# Side-chain replacements in a nanobody directed at the Terapinvirus tail terminator

The target was the tail terminator of Terapinvirus.

Target sequence: MTEAVVDIEFPMELSNELLDSILVTAFDGDVGGSNYWLAGAEVSIDRKDTGGPYSYTRWVAVDIKYTDSGSEEPEDEDDELHEFRLDAEAIARGLRTVIKRKREDGKPSDRAKHVLEALVTNDGGMIDADDADLIVQYAVFGKAVFG

Starting nanobody, numbered sequentially along the chain: QVQLVESGGGLVQPGGSLRLSCAASGSISSSNYMGWYRQAPGKQRELVAHIRGKILTVYADSVKGRFTISRDNAKNTVYLQMNSLKPEDTAVYYCNERSTKSLLDLLDPNAGDSSWGQGTQVTVSS

This is the structural model for those sequences.
Amino acid sequence: MTEAVVDIEFPMELSNELLDSILVTAFDGDVGGSNYWLAGAEVSIDRKDTGGPYSYTRWVAVDIKYTDSGSEEPEDEDDELHEFRLDAEAIARGLRTVIKRKREDGKPSDRAKHVLEALVTNDGGMIDADDADLIVQYAVFGKAVFG
Amino acid sequence: QVQLVESGGGLVQPGGSLRLSCAASGSISSSNYMGWYRQAPGKQRELVAHIRGKILTVYADSVKGRFTISRDNAKNTVYLQMNSLKPEDTAVYYCNERSTKSLLDLLDPNAGDSSWGQGTQVTVSS
């Protein structure tokens, strides 16, 4: 018995607006988004790519720090502090990973469908704090590690 | 309406340190950015550092590694620890609070809705 398969590759550019929205949402508030497992986050903007002092052609990154335990500081000598650069390419990887997640029955998860819709419509307002956190964790770890 | 009160400026020798404080009156959302701009004589106001929530920071390249911004949300206060001060850090430092949904707006002192302190003079001179 053979089922018909539709294989679709749909390359899309990650807009600066959507990237900015995901990053802002990921770091929103004291305990929302990814803040609960991060030790630090620092914005990096490449000013050399702009057409003027306040105009940018691309985002560069948010440089994050995290411990193995997810604490603000290493808890002991075995709890290492790590650094990771969340650039546009990393966030694109996170988006792809979230969108490809399947339920046990092989169908796309509700989150995969939701995030895909946000990407296709370029609507960062659809991305909530939990979505943004998973995108970040998948960008960093390839899976959900915290939470 | 938010009012911002800075303190901690002064005269210091090169290599010295200062700690600026900015207390905000009224209620400030943890989603708002608080931070510092500076203006030297004859120059435009420029970003020094901003923080949103507890951990998301933005620094000007010229101060990275020397300045550290932190925030006490319970006290509505931000701090700027300035180490390894140089004569080129001499300026009036302005506390700023802004409501924006774009990290890129922080580079433009005139973007979005914002509140400004009165400024505090930092002078680095031998």
């Amino acid at each position: 018995m053979t089922e018909a398969v539709v294989d679709i590759e749909f390359p899309m550019e990650l807009s600066n607006e959507l990237l900015d929205s995901i990053l802002v949402t990921a770091f929103d508030g004291d305990v929302g988004g990814s803040n609960y497992w991060l030790a630090g986050a620092e914005v990096s903007i490449d000013r050399k790519d702009t057409g003027g002092p306040y105009s940018y052609t691309r985002w560069v990154a948010v440089d994050i720090k995290y411990t193995d335990s997810g604490s603000e500081e290493p808890e002991d000598e075995d709890d290492e502090l790590h650094e990771f650069r969340l650039d546009a390419e990393a966030i694109a990887r996170g988006l792809r990973t979230v969108i490809k997640r399947k339920r046990e029955d092989g169908k796309p998860s509700d989150r995969a469908k939701h995030v895909l819709e946000a990407l296709v419509t370029n609507d960062g307002g659809m991305i909530d704090a939990d979505d943004a956190d998973l995108i970040v964790q998948y960008a960093v770890f390839g899976k959900a590690v915290f939470g | 309406q938010v009012q911002l009160v800075e303190s901690g400026g002064g005269l210091v020798q090169p290599g010295g340190s200062l700690r600026l404080s900015c207390a905000a009156s009224g209620s400030i959302s943890s989603s708002n950015y608080m931070g510092w701009y500076r203006q030297a004589p004859g120059k435009q106001r420029e970003l020094v550092a901003h923080i949103r929530g507890k951990i998301l920071t933005v620094y000007a390249d010229s101060v990275k590694g020397r300045f550290t911004i932190s925030r006490d949300n319970a006290k509505n206060t931000v701090y700027l620890q300035m180490n390894s001060l140089k004569p080129e850090d001499t300026a009036v430092y302005y506390c700023n609070e802004r409501s924006t949904k774009s990290l890129l707006d922080l580079l433009d002192p005139n973007a979005g809705d914002s509140s400004w302190g009165q400024g505090t003079q930092v002078t680095v001179s031998s």

All structures and effects described here were computational predictions, and none was measured.

## 1. p.Leu56Asp

In the starting design, which served as the first template, Leu56 of CDR2 lay against target Phe27, Ala41 and Val43. What p.Leu56Asp did to predicted binding was weaken it greatly. The variant could not be placed reliably on the target, probably because a carboxylate is costly to bury among nonpolar side chains.

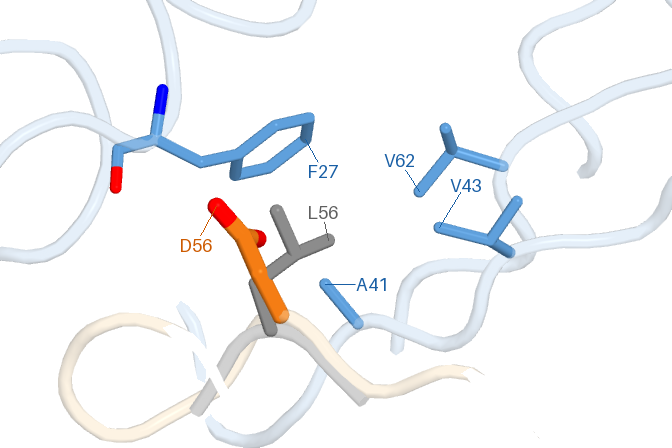
The p.Leu56Asp variant laid onto the template's pose, with the old side chain gray, the new one orange, and target Phe27, Ala41, Val43 and Val62 blue. In every panel, a dashed line is a polar contact in that particular model; the text counts only contacts that most of the models share.

## 2. p.Leu107Phe

Leu107 of CDR3 touched target Ile45 and Tyr56. With p.Leu107Phe, the modelled grip on the target tightened, and this variant became the template. Phe107 retained only the Ile45 contact, and binder Ser31 lost its hydrogen bond to target Asp28. The ring may have covered the nonpolar surface better, although the contacts alone did not explain the gain.

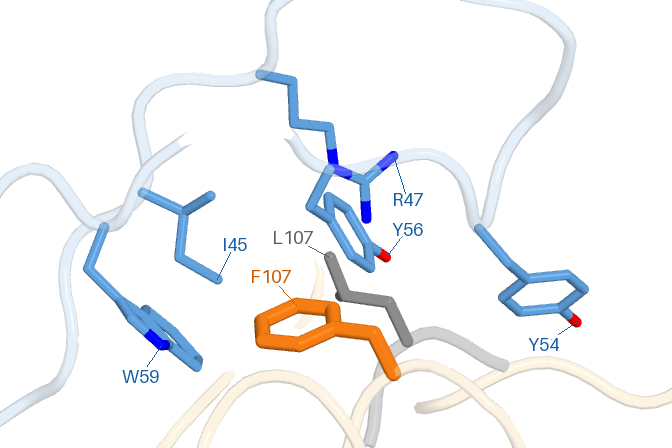
The p.Leu107Phe replacement with target Ile45, Arg47, Tyr54, Tyr56 and Trp59.

## 3. p.Tyr33Ser

Tyr33 of CDR1 only grazed target Val24. The p.Tyr33Ser variant was predicted to associate more readily than the template and was carried forward. Ser33 made no stable contact, but binder Arg52 now met target Val24 and hydrogen-bonded to its backbone. Binder Ile55 reached target Phe27 while losing a backbone bond to Ala41. Removing the bulky ring may have given neighbouring residues room to settle.

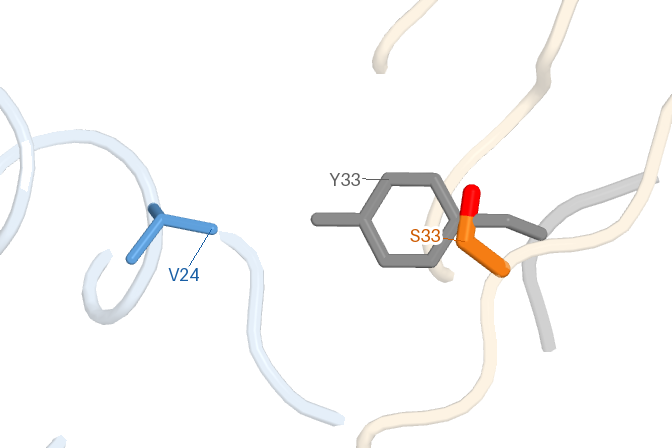
The p.Tyr33Ser replacement with target Val24.

## 4. p.Phe107Arg

Binder Phe107 rested on target Ile45. The p.Phe107Arg change badly hurt predicted binding, and phenylalanine was retained. Arginine lay against target Tyr56 and Thr57 instead, while binder Leu103 lost target Leu23 and gained Trp59. A charged side chain was presumably a poor partner for the hydrophobic Ile45.

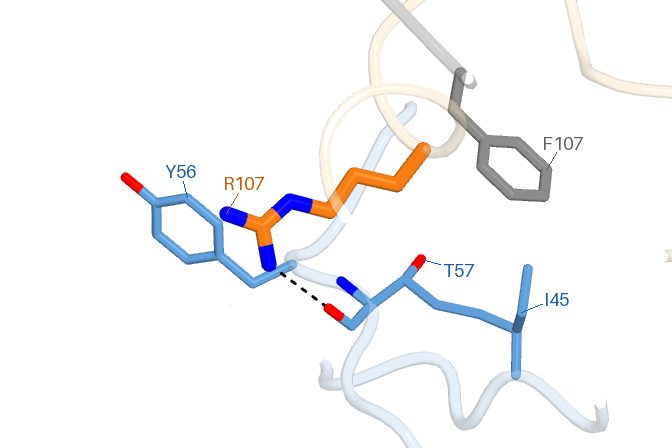
The p.Phe107Arg replacement with target Ile45, Tyr56 and Thr57.

## 5. p.Leu103Phe

Leu103 of CDR3 sat among target Leu23, Val24, Val43 and Val60, its backbone hydrogen-bonded to Asp20. The computed effect of p.Leu103Phe was to weaken binding, so the template stood. The pose shifted, leaving Phe103 against target Asp28, Val43 and Trp59, with its backbone bonded to Asp28. The aliphatic pocket seemed unable to accommodate the ring.

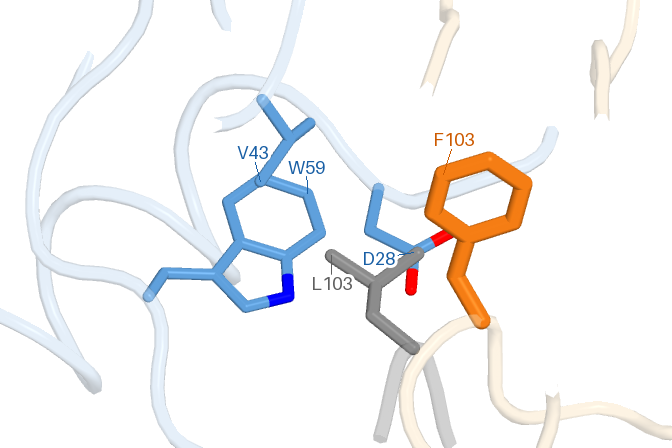
The p.Leu103Phe replacement with target Asp28, Val43 and Trp59, the template laid onto the new pose.

## 6. p.Ile55Tyr, p.Leu56Asp and p.Leu104Ala

Three binder residues were replaced together. Ile55 had touched target Phe27, Leu38, Gly40 and Ala41, and Leu56 had touched target Phe27, Ala41, Glu42, Val43 and Val62. Leu104 of CDR3 had met target Arg58 and Val60, with a backbone bond to Asp20.

The variant's predicted grip loosened sharply, and it was discarded. No dependable pose emerged. Aspartate at position 56 had done the same alone and could account for the result, leaving the other two effects unknown.

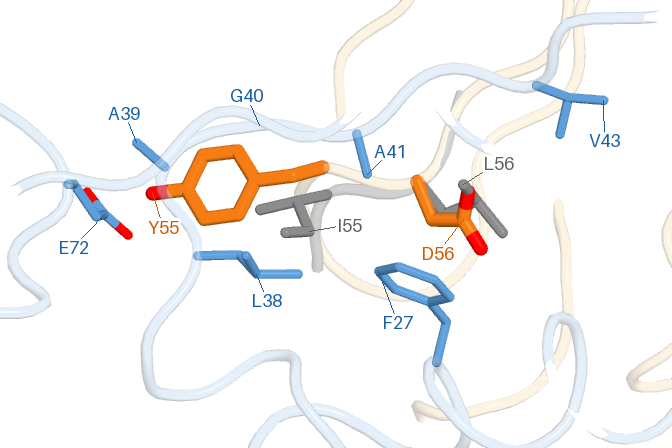
The p.Leu56Asp and p.Ile55Tyr replacements laid onto the template's pose, near target Phe27, Leu38, Gly40, Ala41 and Val43.

## 7. p.Ser31Asp, p.Ser102Thr and p.Leu103Ile

Ser31 of CDR1 brushed target Asp28 and Gly29, while in CDR3 Ser102 hydrogen-bonded to target Asp20 and Leu103 filled its aliphatic pocket. The triple variant was expected to associate less readily than the template and was not kept. Asp31 lay near the like charge of target Asp28, Thr102 touched target Asp20 without the hydrogen bond, and Ile103 missed target Leu23 and Val60. Any of these could have contributed.

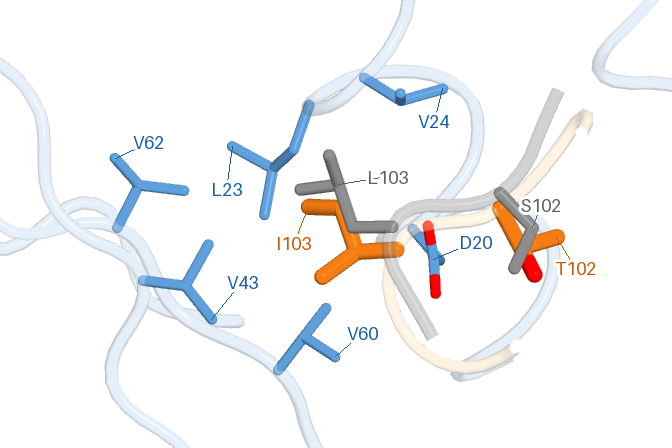
The p.Leu103Ile and p.Ser102Thr replacements with target Asp20, Leu23, Val24, Val43, Val60 and Val62.

## 8. p.Leu56Ile

Binder Leu56 contacted target Phe27, Ala41, Glu42, Val43 and Val62. The p.Leu56Ile change severely hurt modelled binding, and leucine stayed. Of those five partners, isoleucine kept only Phe27, and binder Arg52 lost target Val24. Hydrophobicity alone thus appeared insufficient: branching next to the backbone probably prevented the same fit against the target's strands.

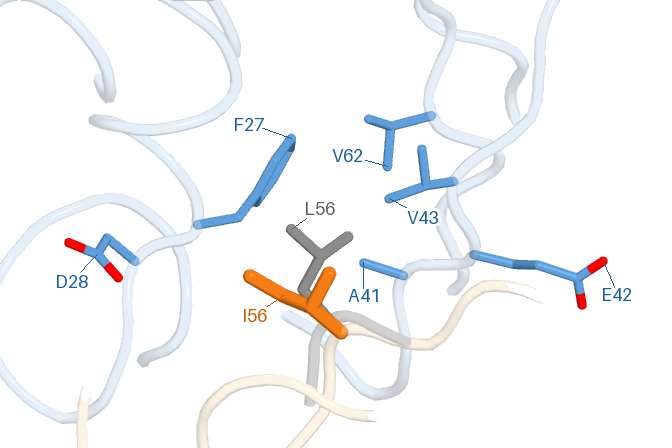
The p.Leu56Ile replacement with target Phe27, Asp28, Ala41, Glu42, Val43 and Val62.

## 9. p.Leu56Ala, p.Thr57Glu and p.Tyr59Arg

Within CDR2, Leu56 occupied its hydrophobic site, Thr57 paired backbone to backbone with target Ala41 and Val43, and Tyr59 leaned on target Glu42. What the three replacements did to predicted binding was weaken it, and none was retained.

In a shifted pose, Ala56 scarcely reached target Ala41. Glu57 and Arg59 each bonded to the backbone of target Val43, but the backbone pairing was gone and Glu57 lay near target Glu42. Lost packing, lost pairing and charge repulsion were all plausible causes.

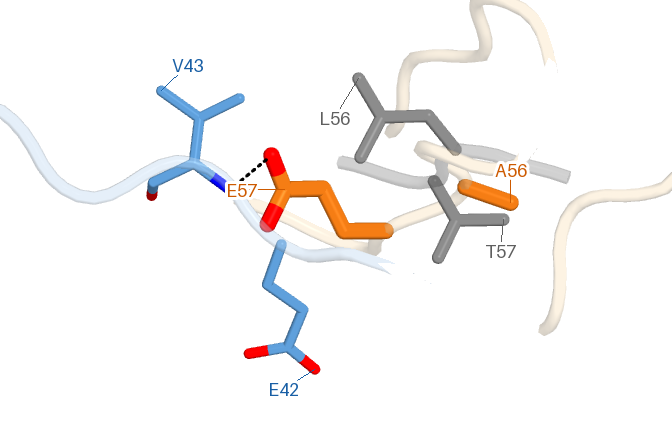
The p.Thr57Glu and p.Leu56Ala replacements with target Glu42 and Val43, the template laid onto the new pose.

## 10. p.Leu104Phe

Binder Leu104 touched target Arg58 and Val60 and made a backbone bond to Asp20. The computed grip of the p.Leu104Phe variant loosened, leaving the template unchanged. The ring met target Asn16, Asp20, Ile45, Tyr56 and Val60, but the backbone bond disappeared and binder Leu103 lost target Leu23. The added bulk may have unseated this part of CDR3.

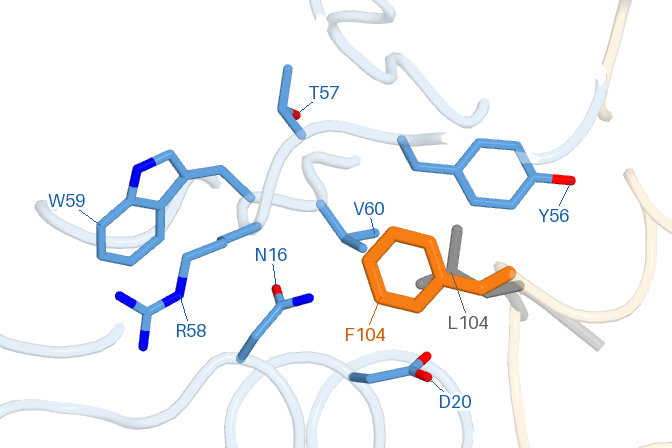
The p.Leu104Phe replacement with target residues including Asn16, Asp20, Tyr56, Arg58 and Val60.

## 11. p.Leu103Gly

This step removed the binder side chain that lay among target Leu23, Val24, Val43 and Val60. The variant was predicted to associate far less readily than the template and was set aside. Gly103 held no lasting contact, and the binder moved on the target. An emptied pocket and a more flexible loop were the likely causes.

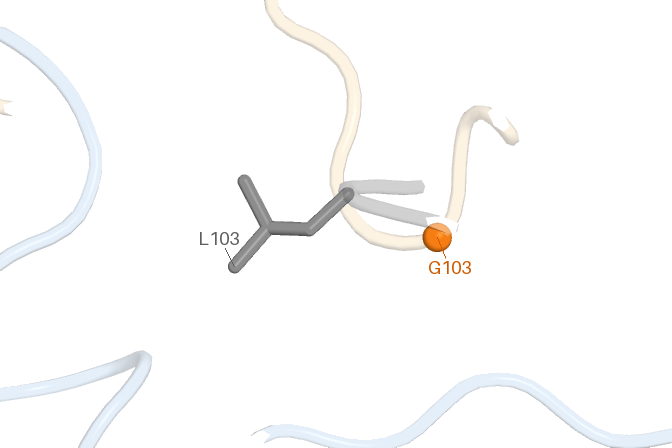
The p.Leu103Gly replacement, the template laid onto the new pose, with no target residue near enough to be drawn.

## 12. p.Lys54Pro, p.Ile55Val and p.Tyr59His

In CDR2, Lys54 formed a salt bridge with target Glu72, Ile55 touched target Phe27, Leu38, Gly40 and Ala41, and Tyr59 lay on target Glu42. The combined change helped predicted binding, and the variant became the template.

Pro54 rested on target Asn35, which Val55 also reached while restoring the backbone bond to target Ala41. His59 and binder Thr57 gained hydrogen bonds to target Glu42. Binder Ser31 regained its bond to target Asp28, although binder Arg52 lost target Val24. Richer hydrogen bonding along the target strand probably contributed, but no single replacement could be credited.

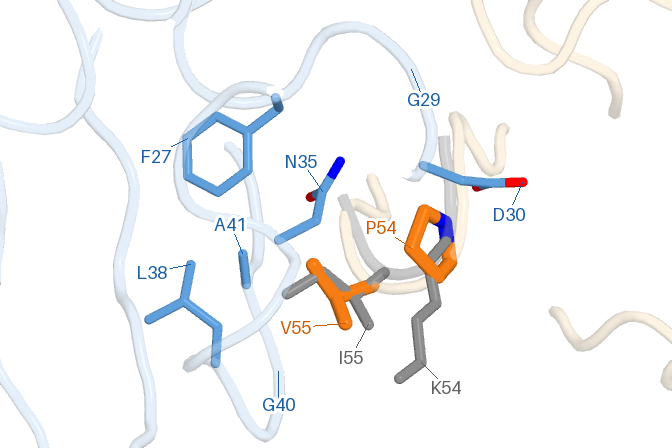
The p.Ile55Val and p.Lys54Pro replacements with target residues including Phe27, Asn35, Leu38, Gly40 and Ala41.

## 13. p.Arg52Gly, p.Lys101Gln and p.Leu104Phe

Arg52 of CDR2 formed a salt bridge with target Asp28. In CDR3, Lys101 skimmed target Asp20 and Val24, while Leu104 touched target Val60 and bonded through its backbone to Asp20. The modelled effect of replacing all three was to weaken binding, and the template was kept.

Gly52 and Gln101 made only marginal contacts. Phe104 spread over target Asn16, Asp20, Ile45, Arg58 and Trp59, again without the backbone bond. Since p.Leu104Phe had been unfavorable alone, the cost of losing the salt bridge remained uncertain.

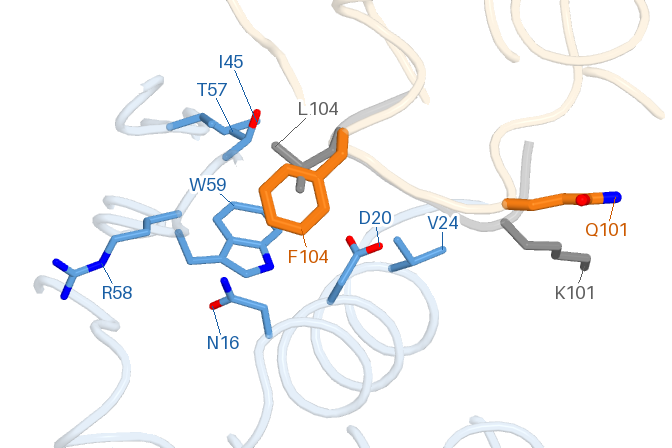
The p.Leu104Phe and p.Lys101Gln replacements with target residues including Asn16, Asp20, Val24, Ile45 and Trp59.

## 14. p.Ser30Ala

Ser30 of CDR1 lay against target Gly29. The predicted grip of the p.Ser30Ala variant neither tightened nor loosened appreciably, and serine remained. Ala30 only brushed target Gly29 and Asp30, suggesting that the hydroxyl and its contact had contributed little.

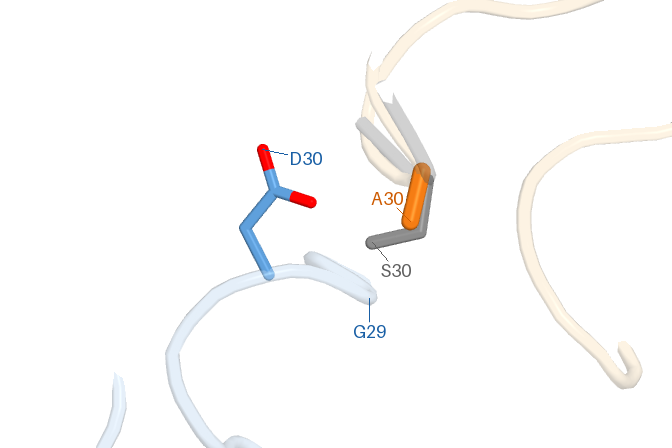
The p.Ser30Ala replacement with target Gly29 and Asp30.

## 15. p.Ser31Gly, p.Leu56Ser and p.Leu103Lys

Binder Ser31 hydrogen-bonded to target Asp28, while binder Leu56 and Leu103 filled the two hydrophobic sites bordering target Val43. The triple variant was expected to associate much less readily than the template and was dropped.

The pose changed: Gly31 grazed target Asp30, Ser56 bonded to the backbone of target Phe27, and Lys103 formed a salt bridge with target Asp20. The new polar contacts apparently could not make up for the burial of two leucines.

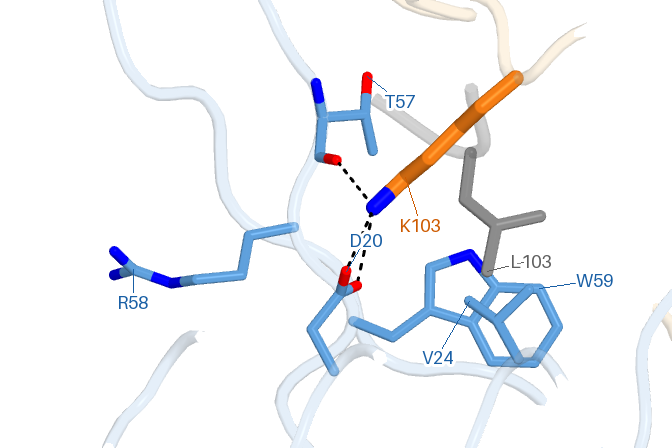
The p.Leu103Lys replacement with target Asp20, Val24, Thr57, Arg58 and Trp59, the template laid onto the new pose.

## 16. p.Phe107Tyr

Binder Phe107 now covered target Val43 and Ile45. The p.Phe107Tyr change was roughly neutral for computed binding and was not adopted. Tyrosine kept the Ile45 contact, though not that with Val43, suggesting that the ring mattered and an added hydroxyl was tolerated.

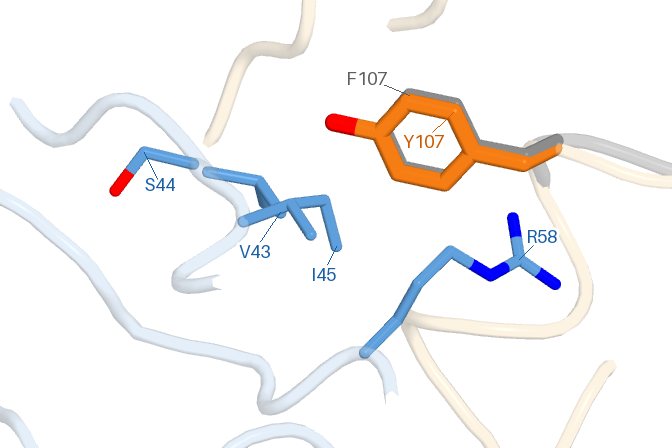
The p.Phe107Tyr replacement with target Val43, Ser44, Ile45 and Arg58.

## 17. p.Phe107Ser

Here serine replaced the binder ring lying on target Val43 and Ile45. What p.Phe107Ser did to predicted binding was weaken it, so phenylalanine stayed. Ser107 made no persistent contact, binder Leu103 lost target Leu23, and binder Leu104 lost its backbone bond to target Asp20. A large nonpolar group here may also have steadied the adjoining loop.

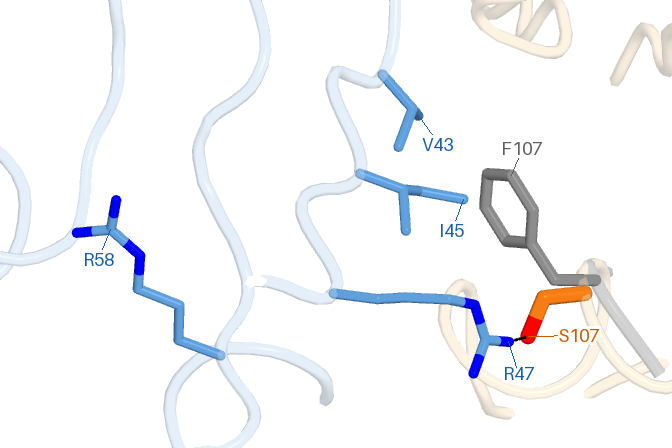
The p.Phe107Ser replacement with target Val43, Ile45, Arg47 and Arg58.

## The final design and the preferences of the target

The best design was that of step 12, which carried p.Tyr33Ser, p.Lys54Pro, p.Ile55Val, p.Tyr59His and p.Leu107Phe. It was predicted to bind far better than the starting nanobody, and its interface was modelled with confidence.

Final sequence: QVQLVESGGGLVQPGGSLRLSCAASGSISSSNSMGWYRQAPGKQRELVAHIRGPVLTVHADSVKGRFTISRDNAKNTVYLQMNSLKPEDTAVYYCNERSTKSLLDLFDPNAGDSSWGQGTQVTVSS

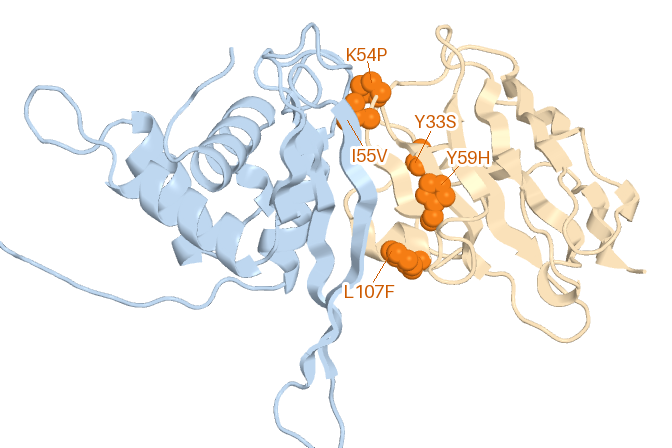
The whole final complex, with the target pale blue, the binder pale orange and the side chains that differ from the start as orange spheres.

The predictions favored two leucine anchors on the binder: Leu56 against target Phe27, Ala41, Val43 and Val62, and Leu103 among target Leu23, Val24, Val43 and Val60. Beside them, they favored phenylalanine or tyrosine at position 107 over target Ile45, leucine rather than phenylalanine at 104, and a small serine rather than tyrosine at 33.

Polar contacts surrounded this core in the preferred model. The backbones of binder Val55 and Thr57 paired with the target strand at Ala41 and Val43, and binder Thr57 and His59 bonded to target Glu42, although Pro54, Val55 and His59 were supported only as a set. Binder Ser31 and Arg52 engaged target Asp28, while binder Ser102 and the backbone at 103 and 104 engaged target Asp20.

The predictions disfavored every variant that altered either anchor, even to isoleucine, as well as arginine or serine at 107. Acidic side chains facing target Asp28 or Glu42 also appeared best avoided, though that evidence came only from combined replacements.